# Minibinder variants against UPF0102 protein CHU93_11095

The target is UPF0102 protein CHU93_11095 from Sandarakinorhabdus.

Target sequence: MADRRARERWGRRAEQIAAIWLIAKGYRLLARRVQTPGGEIDLVMRTADTLVFVEVKARATLDSVLAALHPAAQRRCQAAARWLSPRFGWPGAAIRHDAVLIRPWALPRHLIGIWRDE

Starting binder sequence: GLSEAERRELEETIQLILDLAKLAAGQDPDDDFFDPSSEEAARRQKAIAWMLIKAAFKNLEKRFPSVPKSTLRAEKKLIKEVLDA

Predicted structure:
């Protein structure tokens, strides 16, 4: 089993790969590992009309990611997005939360809109 | 020219792409993220990395039209050499 330091390294590498994957898809990178009172946001990205907050999961299965989408996690991520919106947002910007699953031996899996905007 | 924020965005993106190339080439002895189980898997991982690098540079050309394409293509060529080392 990989130790804690190895898992942290893999997390950082997964964030790098996810950022490049999204840039290749036409997203702009605004910030990485942004601290908020509600926690750290892995990636802040945008499209022409959408501000996108991205959670990156290294070496995770789809099932484990979907299982981790609990209401408490949703509230924390949405609160963090509200805190960051004045800094990164613009008038009329939509807000979206995405996840990217990274495995070294497979293409990234991009989960668009993991929580509904209310 | 580019604004300070635009220049920072470009430089950070190129650094991220270079880091991917180094990782896929196995140049970071402390990082086993690309630890392929076979020679075929290693070749596939490098091919995937190159595909991503090409697509990212194409987006950079589109995102930063005021930067000469030759400048970005020279950076891509250097990063290809890193990936292939």

All structures and outcomes described here are computed predictions, and none comes from an experiment.

## The binder's loop and second helix

Problem: Binder loop residue Asp31 forms a salt bridge with target Arg13. True or false: Asp31→Ala strengthens predicted binding.

Solution: True, and this variant becomes the working design. Ala31 has no steady partner, and the loop loses hydrogen bonds to target Arg9 and Trp10. However, binder Glu12 gains contact with target Leu29 and a salt bridge to Arg32, while binder Leu23 meets target Ile17. Releasing the loop may let the first helix settle better.

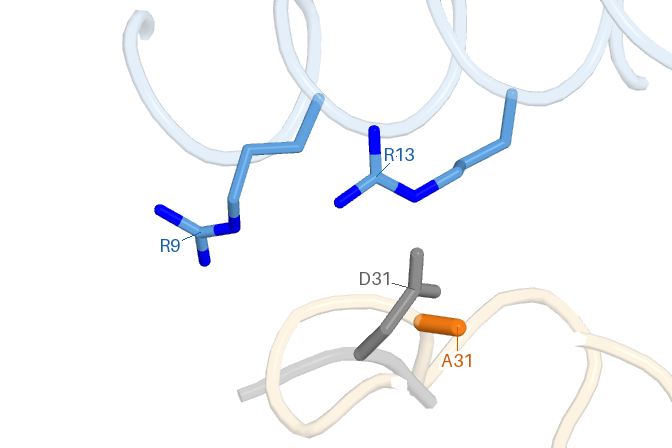
Asp31→Ala near target Arg9 and Arg13, with the old side chain gray, the new one orange and target residues blue. Dashes in these pictures mark polar contacts in a single prediction; a bond that most other predictions lack is treated as absent in the text.

Problem: Binder Asp28 pairs with target Arg13. On the binder's second helix, Ala56 grazes target Ile23 and Ala24, and Arg63 lies against target Arg28. Is Asp28→Gly/Ala56→Val/Arg63→Lys favourable or unfavourable?

Solution: Unfavourable in the prediction, so it is dropped. Val56 fits against target Ile23 and Ala24, but Gly28 leaves Arg13 and Lys63 still faces a like charge. Binder Glu12 and Thr13 also lose contacts. A floppier loop could contribute, though no single substitution can be blamed.

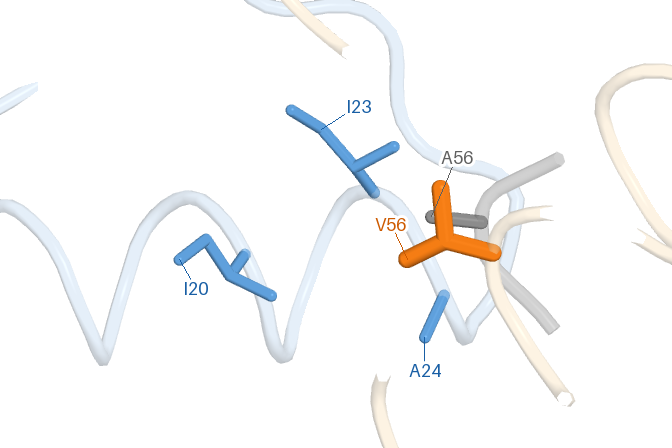
Ala56→Val near target Ile20, Ile23 and Ala24.

Problem: Binder Phe33 nestles among target Trp10, Ala58, Arg59 and Pro104. Binder Gln45 touches target Trp105, and Asn59 hydrogen-bonds to the target backbone at Ile23 and Ala24. What happens if Phe33→Met/Gln45→Arg/Asn59→Glu is introduced?

Solution: Predicted binding decreases, and the working design stands. Met33 shifts to target Arg9, Trp10 and Arg13, Arg45 stays on Trp105, and Glu59 touches Ala24 and Gly26 without the hydrogen bonds. Losing the aromatic ring is one plausible cause.

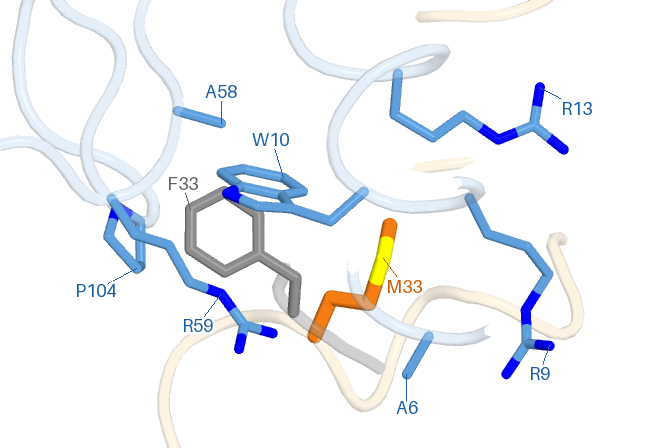
Phe33→Met with target residues including Trp10, Arg13, Arg59 and Pro104.

Problem: Binder loop residue Asp35 only brushes target Trp105. Is binding impaired by Asp35→Ile?

Solution: No, predicted binding is preserved, but the substitution is not kept. Binder Gln45 gains a hydrogen bond to Trp105, while Ile35 seems too peripheral to bury much hydrophobic surface.

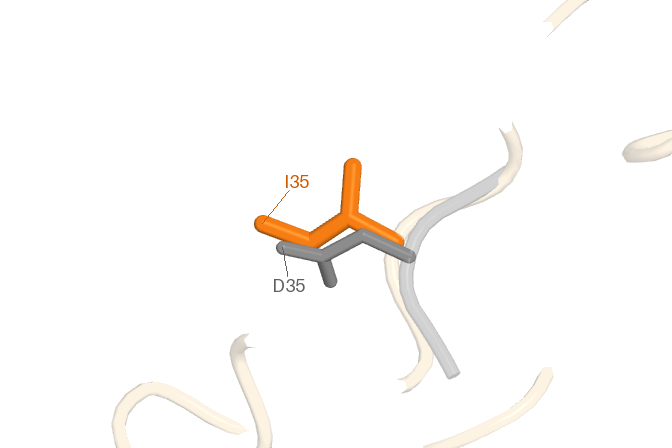
Asp35→Ile, with no target residue close enough to draw.

Problem: At that same glancing contact with target Trp105, is Asp35→Ala likely to harm binding?

Solution: No, it is predicted to be neutral, and the working design is unchanged. Alanine also just skims Trp105, suggesting that the acidic group contributes little.

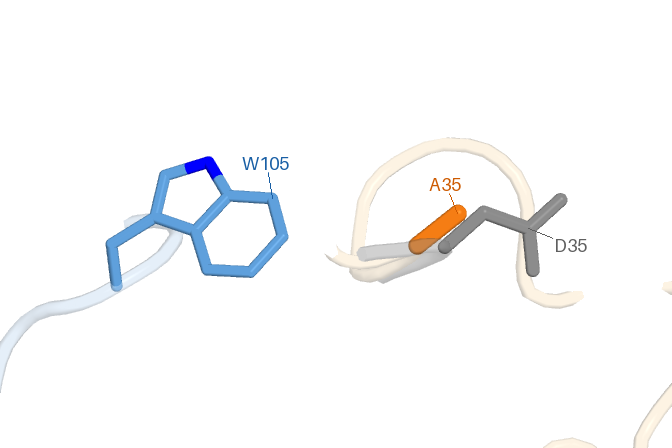
Asp35→Ala near target Trp105.

## Along the binder's two helices

Problem: On the binder's first helix, Glu9 forms a salt bridge with target Arg28, Leu16 sits among target Gln16, Ile20 and Arg32, and Leu23 touches target Ile17. Does Glu9→Gln/Leu16→Ala/Leu23→Lys improve binding?

Solution: No, predicted binding is far worse, and the variant is discarded. The binder cannot be placed reliably, so its new contacts are unknown. Removing a charge pair, shrinking a central leucine and putting charge beside a hydrophobic residue could each hurt.

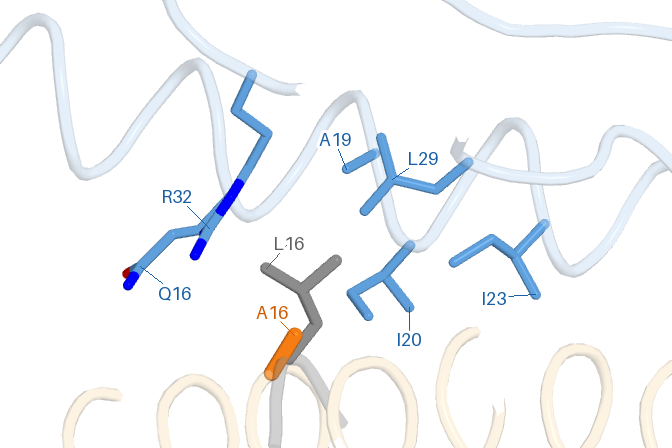
Leu16→Ala with target residues including Gln16, Ile20 and Arg32.

Problem: Binder Asn59 hydrogen-bonds to the backbone of target Ile23 and Ala24. True or false: Asn59→Gln strengthens predicted binding.

Solution: True, and Gln59 joins the working design. It trades those hydrogen bonds for packing against target Ala24 and Gly26. The longer, uncharged side chain probably covers the end of the target helix better.

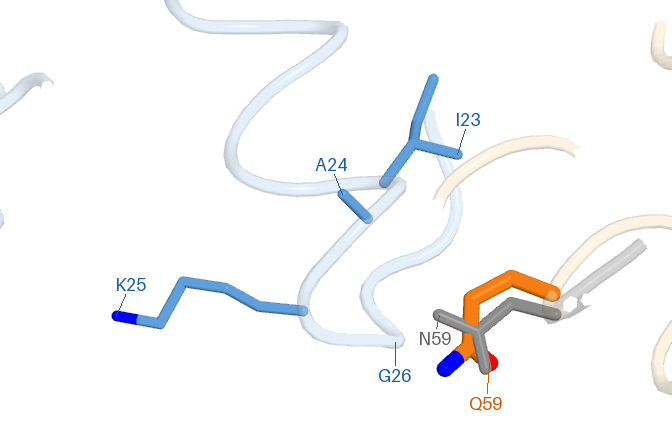
Asn59→Gln near target Ile23, Ala24, Lys25 and Gly26.

Problem: Ala41, on the binder's second helix, makes no lasting target contact. State whether Ala41→Ile is favourable or unfavourable for binding.

Solution: It is predicted to be unfavourable, so alanine stays. Ile41 finds no steady partner either, and the contacts do not explain the decline.

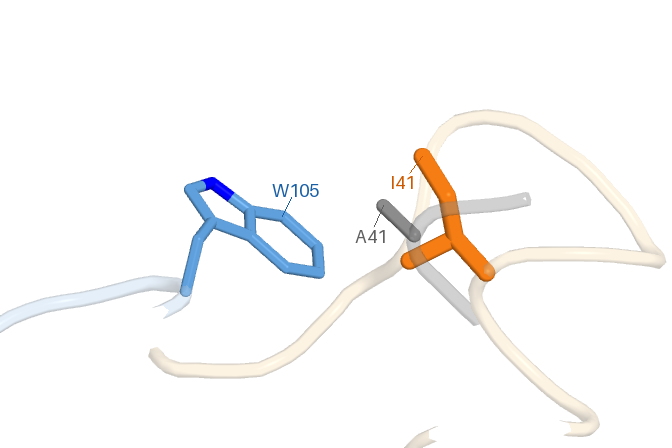
Ala41→Ile near target Trp105.

Problem: Binder Ala56 scarcely reaches target Ile20, Ile23 and Ala24. Suppose Ala56→Val is introduced alone. What happens to binding?

Solution: Predicted binding increases, and Val56 is carried forward. It presses against target Ile23 and Ala24. Binder Leu20 and Leu52 now meet target Ile20, and Gln59 hydrogen-bonds to the Ala24 backbone, although binder Asp19 and Leu23 lose contacts. Valine likely fills a small hydrophobic gap, which suggests that its companions caused the decline with Asp28→Gly/Ala56→Val/Arg63→Lys.

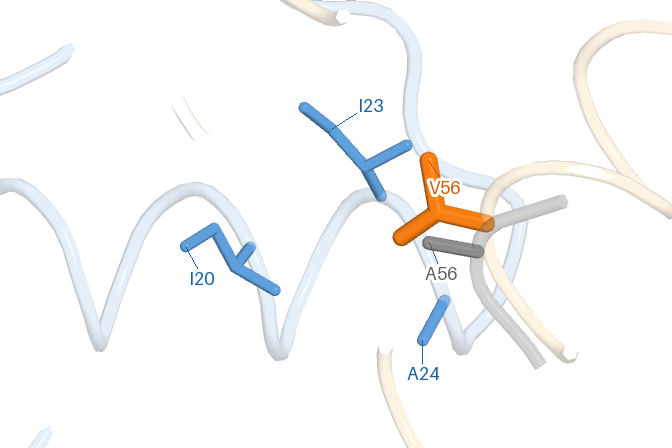
Ala56→Val beside target Ile20, Ile23 and Ala24.

Problem: Binder Arg8 has no steady target partner, Ile48 touches target Leu107, and Arg63 adjoins the like-charged target Arg28. Is binding impaired by Arg8→Glu/Ile48→Ala/Arg63→Gln?

Solution: No, modelled binding is preserved, though the variant is not adopted. Glu8 and Ala48 make no stable contact, while Gln63 rests on target Arg28 and hydrogen-bonds to the Gly26 backbone. Relief of charge repulsion may offset the lost Leu107 contact.

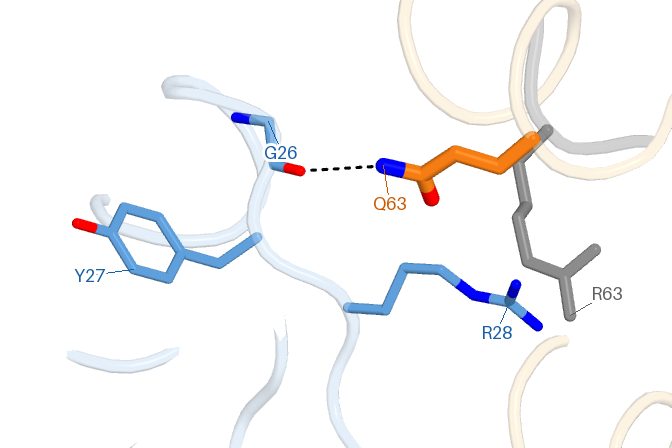
Arg63→Gln near target Gly26, Tyr27 and Arg28.

Problem: Binder Glu9 pairs with target Arg28, Leu16 contacts target Gln16, Ile20 and Arg32, and Val56 covers target Ile23 and Ala24. Is Glu9→Pro/Leu16→Phe/Val56→Ser likely to harm binding?

Solution: Yes, the predicted harm is large, and the working design stands. No trustworthy arrangement of the complex emerges. Proline may disrupt the helix as well as the salt bridge, phenylalanine may crowd its site, and serine offers less hydrophobic surface, but their effects cannot be separated.

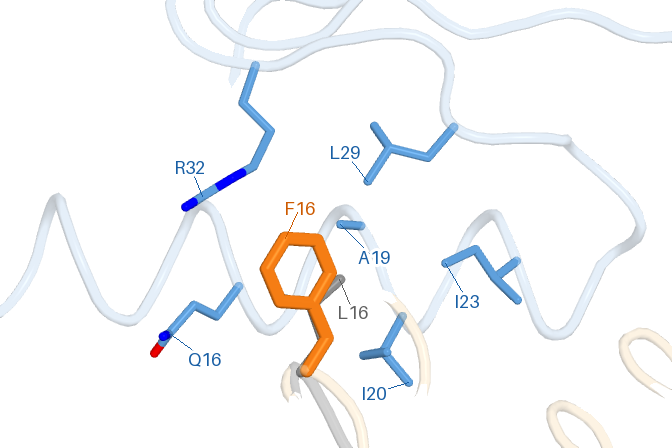
Leu16→Phe with target residues including Gln16, Ile20 and Arg32.

## Around target Ile20, Arg28 and Arg32

Problem: Binder Ile17 touches target Ile20, Asp35 now lacks a steady partner, and Arg63 still lies against target Arg28. Does Ile17→Leu/Asp35→Lys/Arg63→Phe improve binding?

Solution: Yes, predicted binding improves, and all three enter the working design. Leu17 keeps the Ile20 contact, Lys35 grazes target Trp105, and Phe63 spreads across target Gly26, Tyr27 and Arg28. Binder Glu9 adds packing with Arg28, and Asp19 regains a hydrogen bond to target Gln16. Replacing a repelling charge with a broad ring plausibly helps, though this variant does not isolate that change.

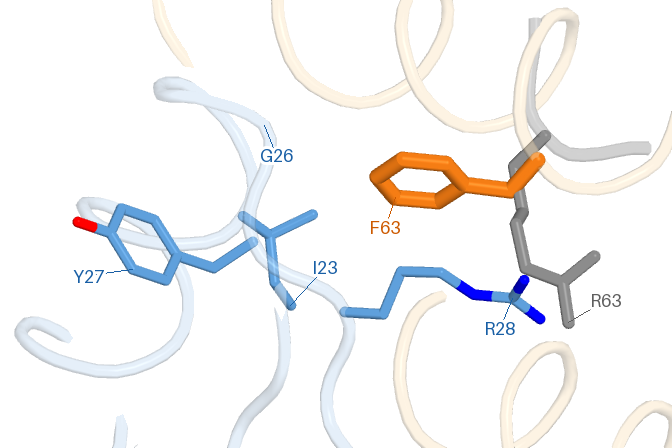
Arg63→Phe near target Ile23, Gly26, Tyr27 and Arg28.

Problem: Binder Glu12 touches target Leu29 and pairs with Arg32, binder Asp28 pairs with target Arg13, and Ala41 has no steady contact. True or false: Glu12→Thr/Asp28→Val/Ala41→Met strengthens binding.

Solution: False; predicted binding is essentially unchanged, and the variant is set aside. The salt bridges disappear and Thr12 hardly reaches the target, but Val28 leans on Arg13 and Met41 meets target Trp105. Nonpolar contact may compensate for the lost charge pairs.

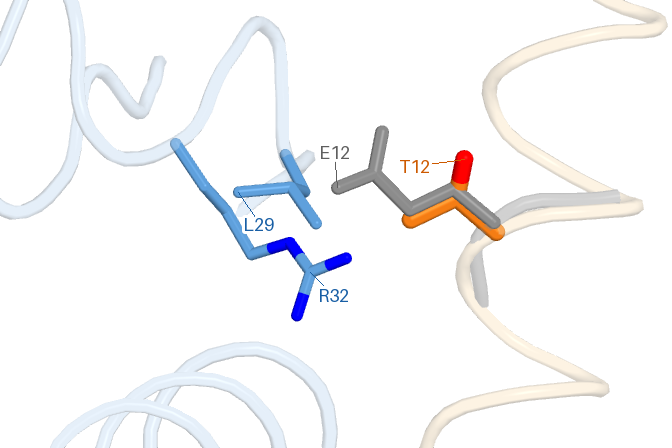
Glu12→Thr near target Leu29 and Arg32.

Problem: Binder Leu16 lies among target Gln16, Ile20 and Arg32. State whether Leu16→Met is favourable or unfavourable for binding.

Solution: Neither; the prediction looks neutral, and leucine stays. Met16 keeps those neighbours and also reaches target Ala19 and Leu29. The cost of ordering a more flexible side chain may cancel the extra contact.

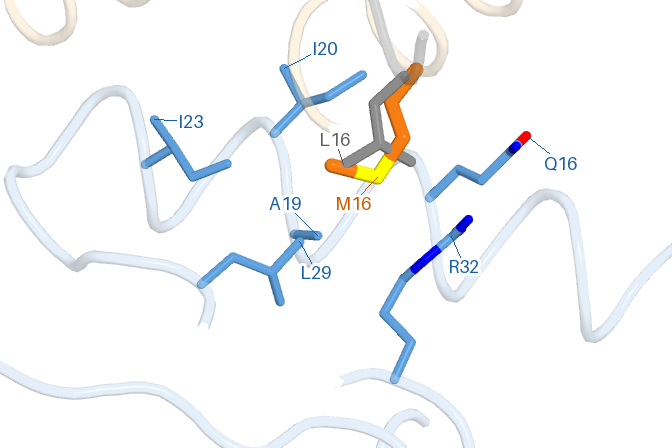
Leu16→Met with target residues including Ala19, Ile20 and Leu29.

Problem: Binder Leu17 rests against target Ile20. What happens to binding if Leu17→Val is introduced?

Solution: Computed binding stays put, and Leu17 is retained. Valine still reaches Ile20, although binder Asp19 loses its hydrogen bond to target Gln16. This position seems to accept several aliphatic shapes.

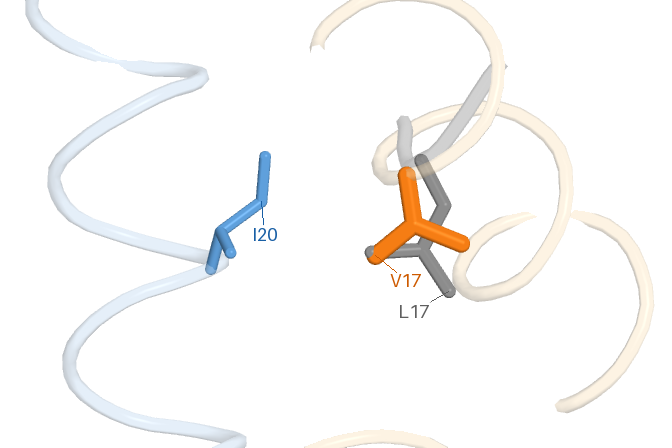
Leu17→Val near target Ile20.

Problem: Binder loop residue Phe64 makes only faint contact with target Arg28. Is binding impaired by Phe64→Tyr?

Solution: No, predicted binding is preserved, but the substitution is not kept. Tyr64 settles against Arg28, which gains a salt bridge from binder Glu6. Meanwhile binder Asp19 loses target Gln16, and binder Phe33 loses target Pro104. These and other shifts appear to balance.

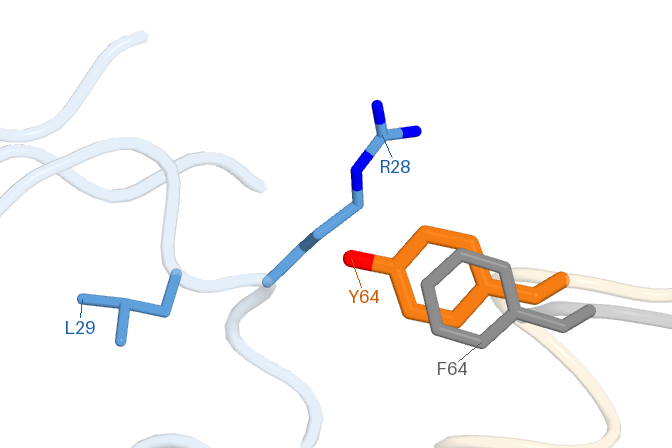
Phe64→Tyr near target Arg28 and Leu29.

## The whole interface

The best design carries Ile17→Leu/Asp31→Ala/Asp35→Lys/Ala56→Val/Asn59→Gln/Arg63→Phe. It is predicted to bind far better than the start, with a confidently modelled interface.

Final binder sequence: GLSEAERRELEETIQLLLDLAKLAAGQDPDADFFKPSSEEAARRQKAIAWMLIKAVFKQLEKFFPSVPKSTLRAEKKLIKEVLDA

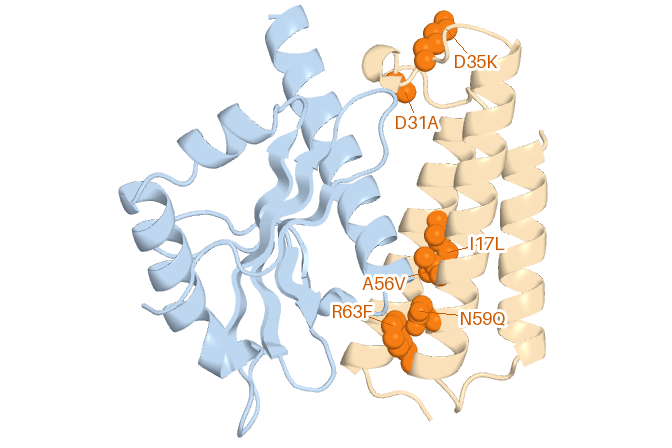
The final complex, with the target pale blue, the binder pale orange and side chains that differ from the start as orange spheres.

The predictions favour a hydrophobic face over target Ile20, Trp21, Ile23 and Ala24, supplied by binder Leu16, Leu17, Leu20, Leu52, Ala55 and Val56. Position 16 accepts leucine or methionine, and 56 prefers valine to alanine. Where the target helix ends, they favour glutamine at binder 59 and, less certainly, an uncharged ring at 63.

Around this core, binder Glu9, Glu12, Asp28 and Asp30 pair with target Arg28, Arg32, Arg13 and Arg9, respectively. Not every salt bridge pays, however, since alanine outperforms aspartate at 31. The loop also contributes aromatic rings, with Phe33 against target Trp10 and Phe34 against target Ile17, while position 35 is tolerant.

The predictions argue against isoleucine at binder 41. On the evidence of combined substitutions only, they also discourage removing Glu9 or Phe33, greatly resizing Leu16, and placing lysine at 23, glycine at 28 or serine at 56.